# Fitting a minibinder to ribosomal protein bS6

A binder for an exposed β-sheet must cover hydrophobic side chains while accommodating the charged groups that lie among them. The target here, small ribosomal subunit protein bS6 from the Bacteroidota/Chlorobiota group, poses just this problem. Its strands present Tyr10, Ile12, Tyr63, Leu92 and Ile94 alongside the basic Lys49 and Arg90, and a neighbouring loop carries Ala52 and Tyr53.

Target sequence: MLSKKFYESYVIFDGNLDDSAIEDLIKKYESLFSKNEIDVVNIVRIGRKRLAYEIKRKVNGFYVCFEINSPPGLITKLERAYILDENILRYLTIFVSAKTLAEKDEHFKHKAIMQAKFEDTKAKELKEELEKSAELEKTADNENNESESSKEKAL

Starting binder, 94 residues: QSEKKREELINKLIKQLEEFKKTGSKEAAKKALKTLKQIIDEFGDDSDIKIDLLFLAEDVATALIKNGYTKLLKEYSATFGHSSILRVFREIIQ

This is the structural model for those sequences.
């Protein structure tokens, strides 16, 4: 009911910080959100990545996306906190409309459906291989079947 | 090859943006926007650098607005097809 909007708030932390320091920083901002009327929907730990270009003479960063519902007027306050944090290399907070969010949700649902179909197909193929192996075992003497192999090959 | 071309285009954009910051010229602004559009068109769906591209788009947009090229930015951003970049421009231009 309140005038809250959904934002993707991207933050790149200094990639030279260890995992404990990164987690402490994430907890710092979770606390900042809870002290204000900012709801945390999700925290995406994208991870350590090589920067596409140097920032503050650094070549690596730890990327995080805070997915939040916030009154628009508090975004400036949040970004001031980012500016003051020497451990943050870059930040960008983007408003995400309800239309865009719905399109994003449909994309993720489609990918999940396609992955489930792929895994189901793979399970059926494995079952058929097991059935073929069982038939060969009826006619074969021993363990000469190891030539089934392996196709560990890359696809 | 693709990663090498991507790095070359990003470096080109950075240099063009620095030149624009020195001159403030409309020609330099158009060059930066054209290079940004090329990067977005070729690499905008690459999840490895999508976030970095959003940062680059913000840098270009902010520089143009600061130097009085908001109208040029609005006109040029209308030619962009990538929705996440449109979100950045809409946020900044308002």

All structures and binding changes here are computed, reflecting how a predictive model judges each variant's interface, and none is measured.

The starting binder lays its third helix, including Ile51, Asp52, Leu54, Phe55 and Glu58, across the sheet. Helix 1 meets target Tyr53, and helix 5 reaches target Ile94. Mutations always refer to the binder, and each trial is compared with the parent, the best design so far.

## Trial 1: K22R + I40V

This pair is predicted to be beneficial and becomes the parent. Neither position 22 in helix 1 nor position 40 in helix 2 touches the target steadily, before or after mutation. Elsewhere, binder Asp52 gains a salt bridge to target Lys49, while binder Leu54 and Arg87 lose contact with target Ile94 and Thr100, respectively. Any benefit appears indirect, and the contacts do not reveal which mutation supplies it.

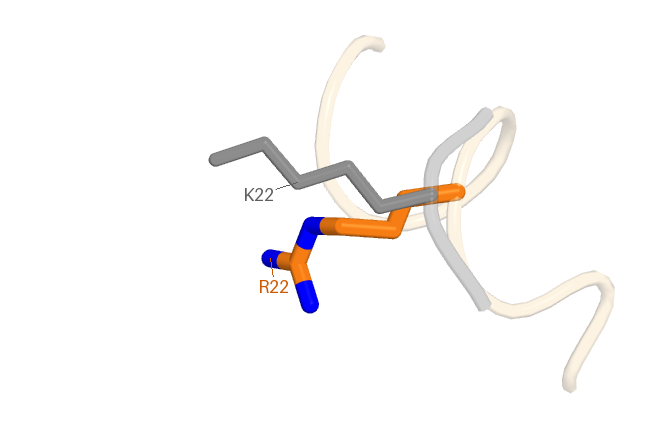
K22R, with no target residue near enough to draw; in the close-ups, old side chains are gray, new ones orange and target residues blue. Each close-up shows one of several predicted models, with close polar atoms joined by dashes; the text counts only contacts that most of the models share.

## Trial 2: D48Y + D52H

The variant ranks far lower, so the parent stays. In the loop before helix 3, Tyr48 trades a backbone hydrogen bond to target Lys49 for packing against Lys49 and Ile46. Binder Asp52 pairs with Lys49, lies against Ala52 and hydrogen-bonds to Tyr63, whereas histidine only grazes the target. Losing these polar links is a plausible cause, although binder Ile14 and Leu56 also part from target Tyr53.

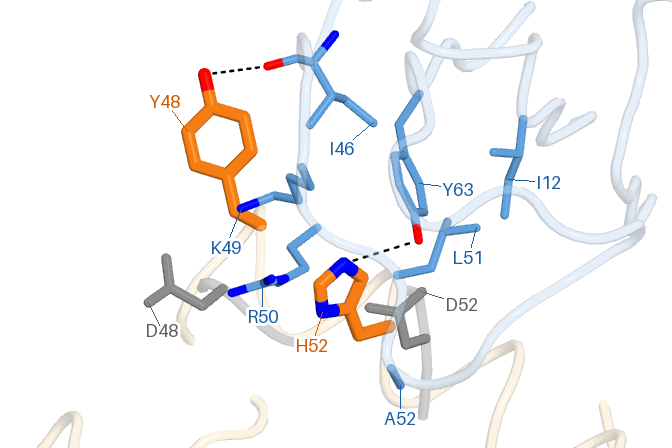
D48Y and D52H among target Ile46, Lys49, Arg50, Ala52 and Tyr63.

## Trial 3: I49V + D52A

These mutations are expected to reduce affinity and are discarded. Loop residue Ile49 only brushes the target, and valine makes no steady contact. Alanine at 52 has no carboxylate for target Lys49 and scarcely reaches Tyr63, and binder Asp48 loses its backbone hydrogen bond too. Shortening both side chains probably leaves this end of helix 3 poorly anchored.

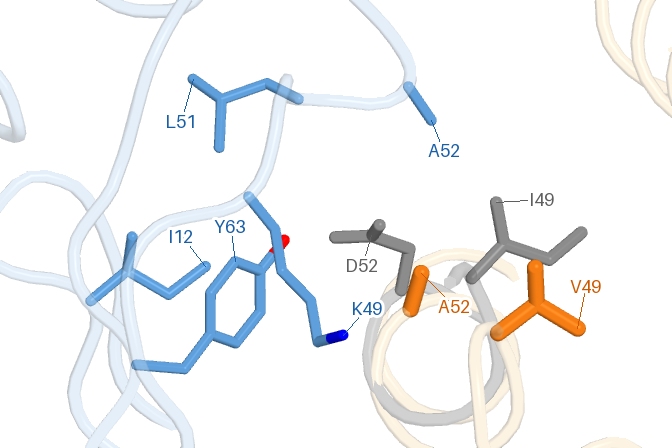
I49V and D52A near target Lys49, Ala52 and Tyr63.

## Trial 4: L54Q + F55L

The result is a much poorer predicted binder and is not kept. In the parent, Leu54 rests on target Tyr10, while Phe55 spreads over Tyr10, Ile12, Arg90, Tyr91 and Leu92 and forms a backbone hydrogen bond with Arg90. The variant cannot be placed reliably, so its contacts are unknown. A polar amide beside a smaller hydrophobe presumably covers this patch less well.

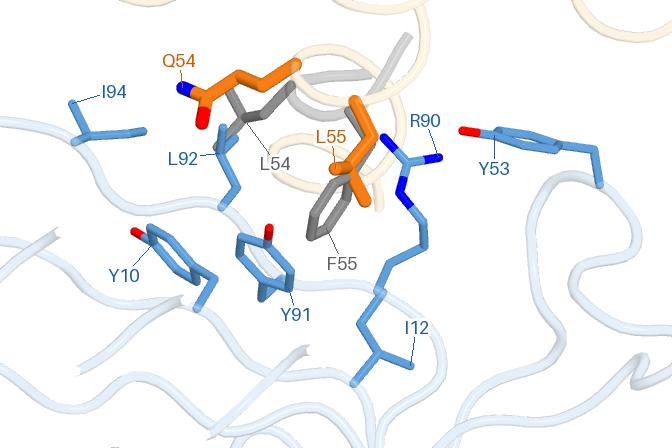
L54Q and F55L by target Tyr10, Ile12, Arg90, Tyr91 and Leu92.

## Trial 5: L56E + E58D

This change is predicted to be strongly deleterious, and the parent is retained. Leu56 lies against target Tyr53, which glutamate hardly touches. Aspartate at 58 keeps the contact with target Leu92 but, one methylene shorter, loses the salt bridge to Arg90. The binder also shifts, giving up contacts from Ile14, Asp48 and Ile51. Placing a charge beside the tyrosine ring may contribute to that displacement.

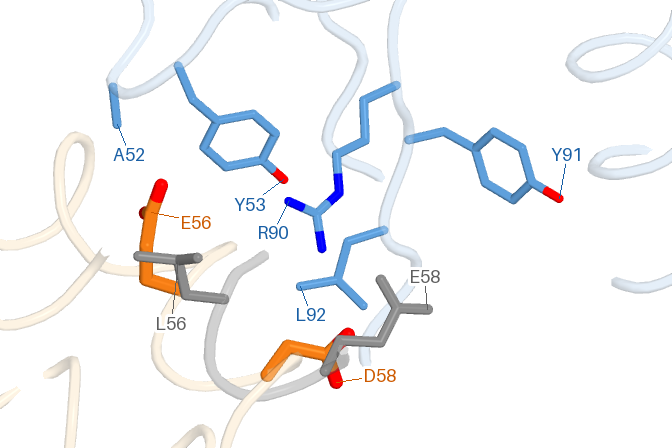
L56E and E58D with target Ala52, Tyr53, Arg90 and Leu92.

## Trial 6: I14V + E58N

The pair is predicted to be neutral and does not replace the parent. Valine in helix 1 preserves the contact with target Tyr53. Asn58 still meets target Leu92, but the Arg90 salt bridge disappears, as does the backbone hydrogen bond from binder Phe55. That salt bridge therefore seems dispensable, which points toward L56E or the shifted pose as the trouble in trial 5.

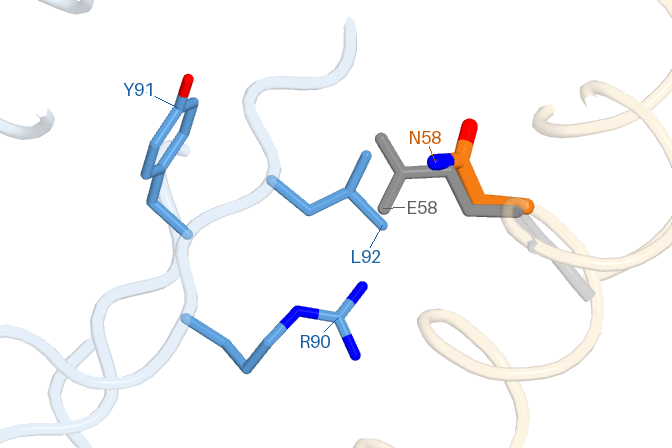
E58N beside target Arg90, Tyr91 and Leu92.

## Trial 7: I14Y + L54D

A large reduction in affinity is expected, and both mutations are dropped. The parent's Ile14 and Leu54 sit against target Tyr53 and Tyr10, respectively, but the variant has no dependable modelled position. Burying a carboxylate at 54 would carry a desolvation cost, and tyrosine may crowd position 14. The two effects cannot be separated.

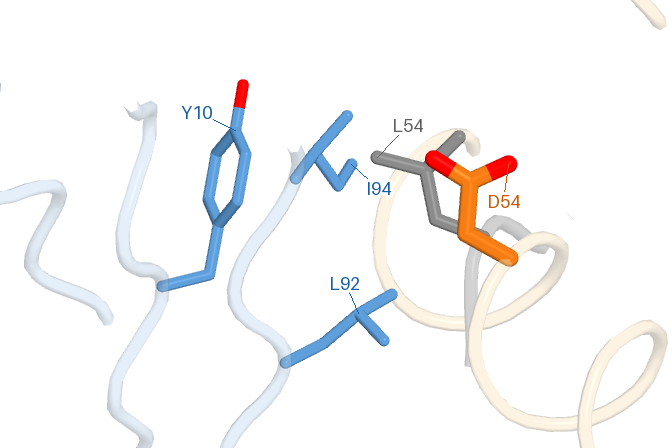
L54D near target Tyr10, Leu92 and Ile94.

## Trial 8: K21E + E91Q

This variant ranks higher and is adopted as the parent. Position 21 in helix 1 has no steady target contact in either form. In helix 5, Glu91 only skims target Thr93 and Phe95, whereas Gln91 hydrogen-bonds to the backbone of both. An amide can donate as well as accept hydrogen bonds, which suits an exposed strand backbone. This is the likelier source of the gain, though K21E may contribute.

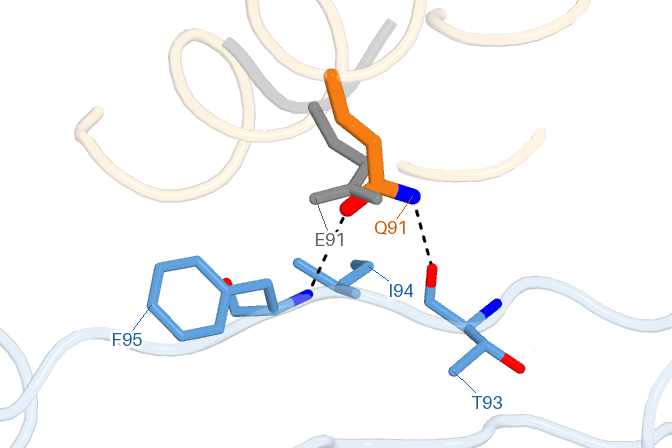
E91Q alongside target Thr93, Ile94 and Phe95.

## Trial 9: E58Y + Q91M

Predicted binding is essentially unchanged, and the parent stands. Tyr58 keeps contact with target Leu92 without the Arg90 salt bridge. Met91 cannot reproduce glutamine's hydrogen bonds and only lightly touches the strand, and binder Val88 leaves target Ile94. The contacts do not explain why these losses cost so little, but they caution against treating Gln91 as essential.

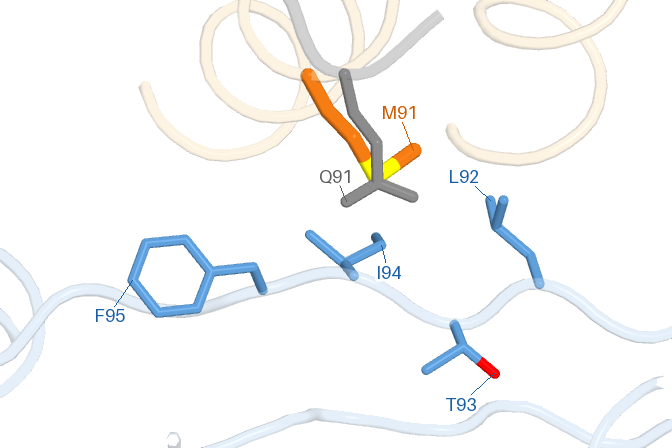
Q91M next to target Leu92, Thr93, Ile94 and Phe95.

## Trial 10: L54K + F55P

These mutations are predicted to be severely deleterious and are set aside. No trustworthy complex emerges. Lysine introduces a charge where leucine meets target Tyr10. Proline removes the ring that covers target Ile12 and Leu92, and it may distort helix 3 because it lacks a backbone NH.

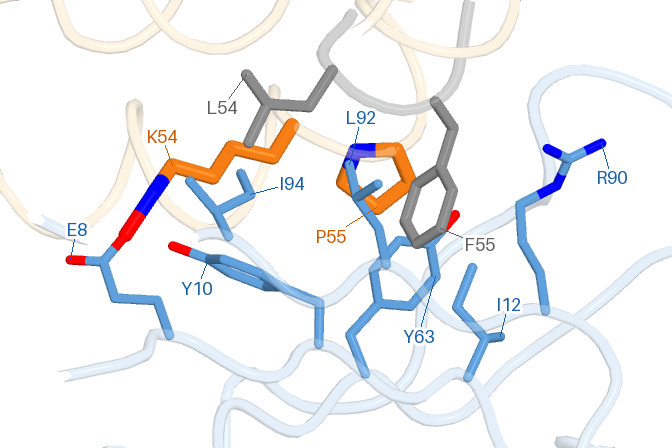
L54K and F55P over target Tyr10, Ile12, Arg90, Leu92 and Ile94.

## Trial 11: D52Y + Q91N

The design ranks far below the parent, which carries on. Its placement is too uncertain for contacts to be read. Tyrosine may be too bulky for the space Asp52 occupies by target Lys49 and Tyr63, and asparagine may fall short of the Thr93 and Phe95 backbone. Since trial 9 tolerates losing those backbone bonds, position 52 is the stronger suspect.

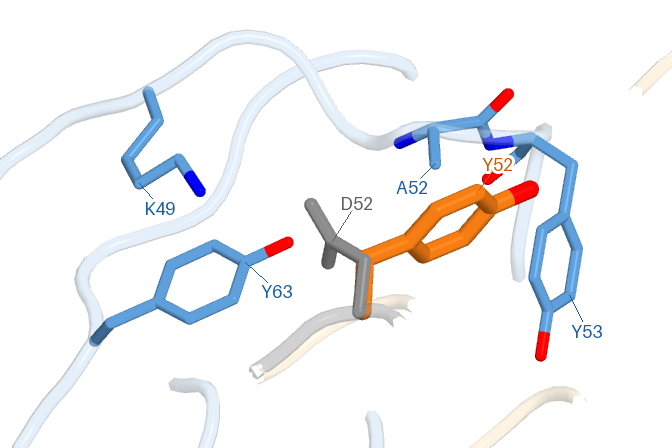
D52Y, overlaid on the parent's pose, with target Lys49, Ala52, Tyr53 and Tyr63.

## Trial 12: F55M + E58W

Little change in affinity is expected, so the parent is kept. Met55 retains phenylalanine's contacts with target Ile12, Arg90, Tyr91 and Leu92, including the backbone hydrogen bond, though binder positions 54 and 55 both lose Tyr10. Trp58 rests on Leu92 without a salt bridge, and binder Asp52 exchanges its Lys49 bridge for a hydrogen bond to the target Ala52 backbone. A long, flexible hydrophobe can apparently replace the ring, at least alongside tryptophan.

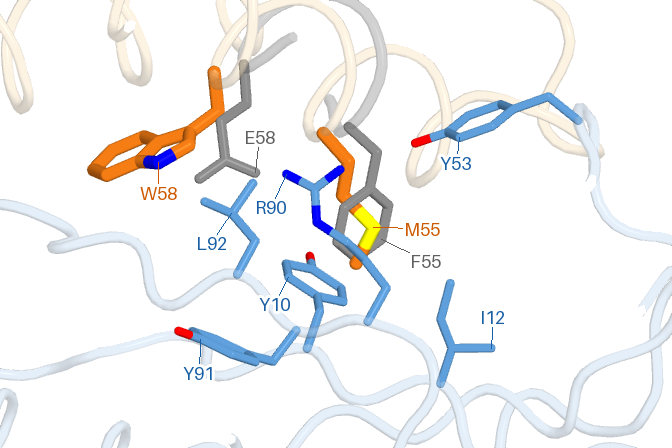
F55M and E58W against target Tyr10, Ile12, Arg90, Tyr91 and Leu92.

## Trial 13: I14E + D52I

This is a far poorer predicted binder and goes no further. Glu14 still touches target Tyr53, but brings a charge to a hydrophobic contact. Ile52 meets target Lys49 while losing the salt bridge and the contacts with Ala52 and Tyr63. Its branched side chain may fit badly here, although either mutation could account for the decline.

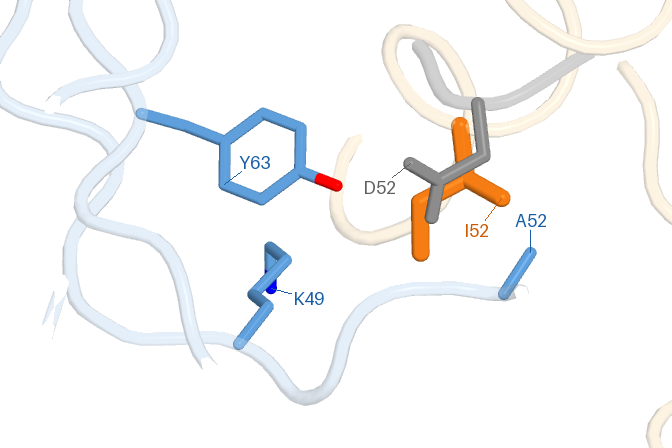
D52I near target Lys49, Ala52 and Tyr63.

## Trial 14: D52E + F55H

The pair is expected to reduce affinity sharply and is not carried forward. Glu52 touches target Tyr63 but forms neither of aspartate's polar links, so charge alone does not preserve them. His55 hydrogen-bonds to target Arg90 yet loses Tyr10, Ile12 and Leu92. The added polar contact probably cannot repay the lost hydrophobic burial.

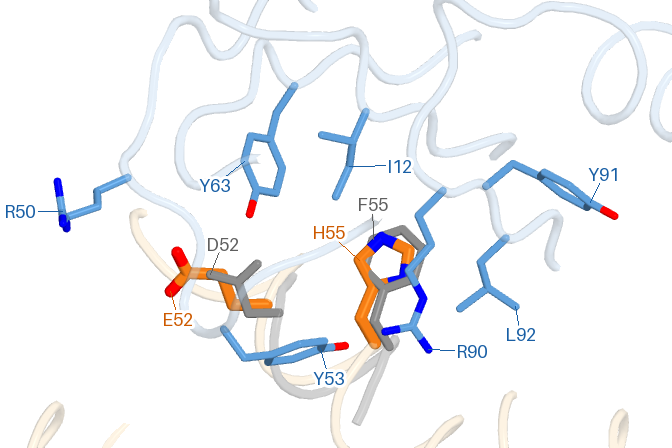
D52E and F55H with target Ile12, Tyr63, Arg90, Tyr91 and Leu92.

## Trial 15: S47D + D52P

This combination is a better predicted binder and becomes the parent. Loop residue Ser47 has no steady contact, and aspartate just reaches target Lys49. Pro52 gives up the salt bridge and hydrogen bond but nestles against Lys49 and Tyr63. Binder Ile14 gains target Ala52 and Phe55 gains Tyr63, while Ile51 loses Tyr63 and Leu56 loses Tyr53. Proline is often tolerated near the start of a helix and may stiffen this one, while Asp47 keeps a negative charge near the lysine. Neither mutation is tested alone.

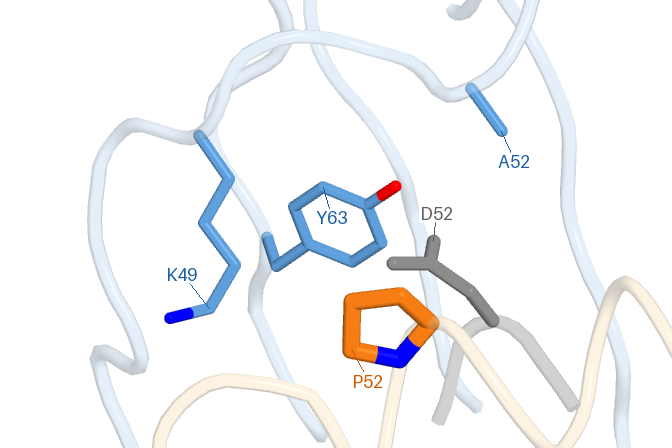
D52P beside target Lys49, Ala52 and Tyr63.

## The resulting design

The best design comes from trial 15 and carries K21E + K22R + I40V + S47D + D52P + E91Q. It ranks far higher than the starting binder, and its interface is predicted with confidence.

Final sequence: QSEKKREELINKLIKQLEEFERTGSKEAAKKALKTLKQIVDEFGDDDDIKIPLLFLAEDVATALIKNGYTKLLKEYSATFGHSSILRVFRQIIQ

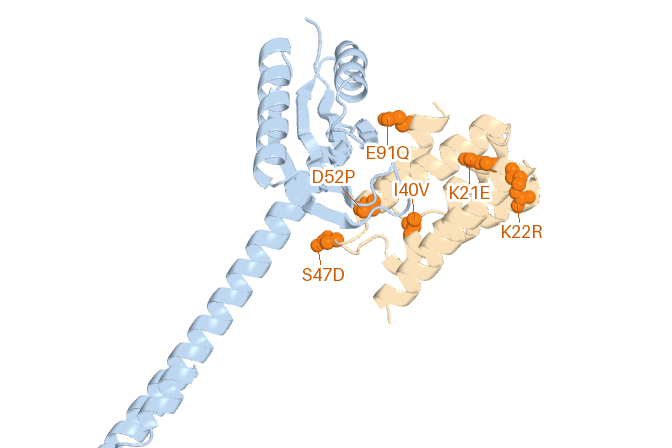
The final complex, with the target pale blue, the binder pale orange and side chains that differ from the start as orange spheres.

## What the target asks of a binder

Because mutations come in pairs, individual preferences remain inferences. The predictions favor a hydrophobic centre on helix 3, with Ile51 and Leu54 on target Tyr10, and phenylalanine, or possibly methionine, at 55 over target Ile12 and Leu92. Position 52 appears to need a compact residue that engages both target Lys49 and Tyr63, either aspartate or proline accompanied by Asp47.

Around this centre, the predictions favor isoleucine or valine at 14 against target Tyr53, and tentatively glutamine at 91 for the Thr93 and Phe95 backbone. The best design also keeps the Asp48 backbone bond to target Lys49, an Asp59 salt bridge to Arg90, and Arg87 and Val88 on Ile94. Position 58 is permissive: asparagine, tyrosine and tryptophan all keep the target Leu92 contact without a salt bridge.

The changes to avoid are those found in poorer predicted binders: polar or charged residues at 54; leucine, histidine or proline at 55; alanine, histidine, tyrosine, isoleucine or glutamate at 52; and glutamate at 14 or 56, facing target Tyr53.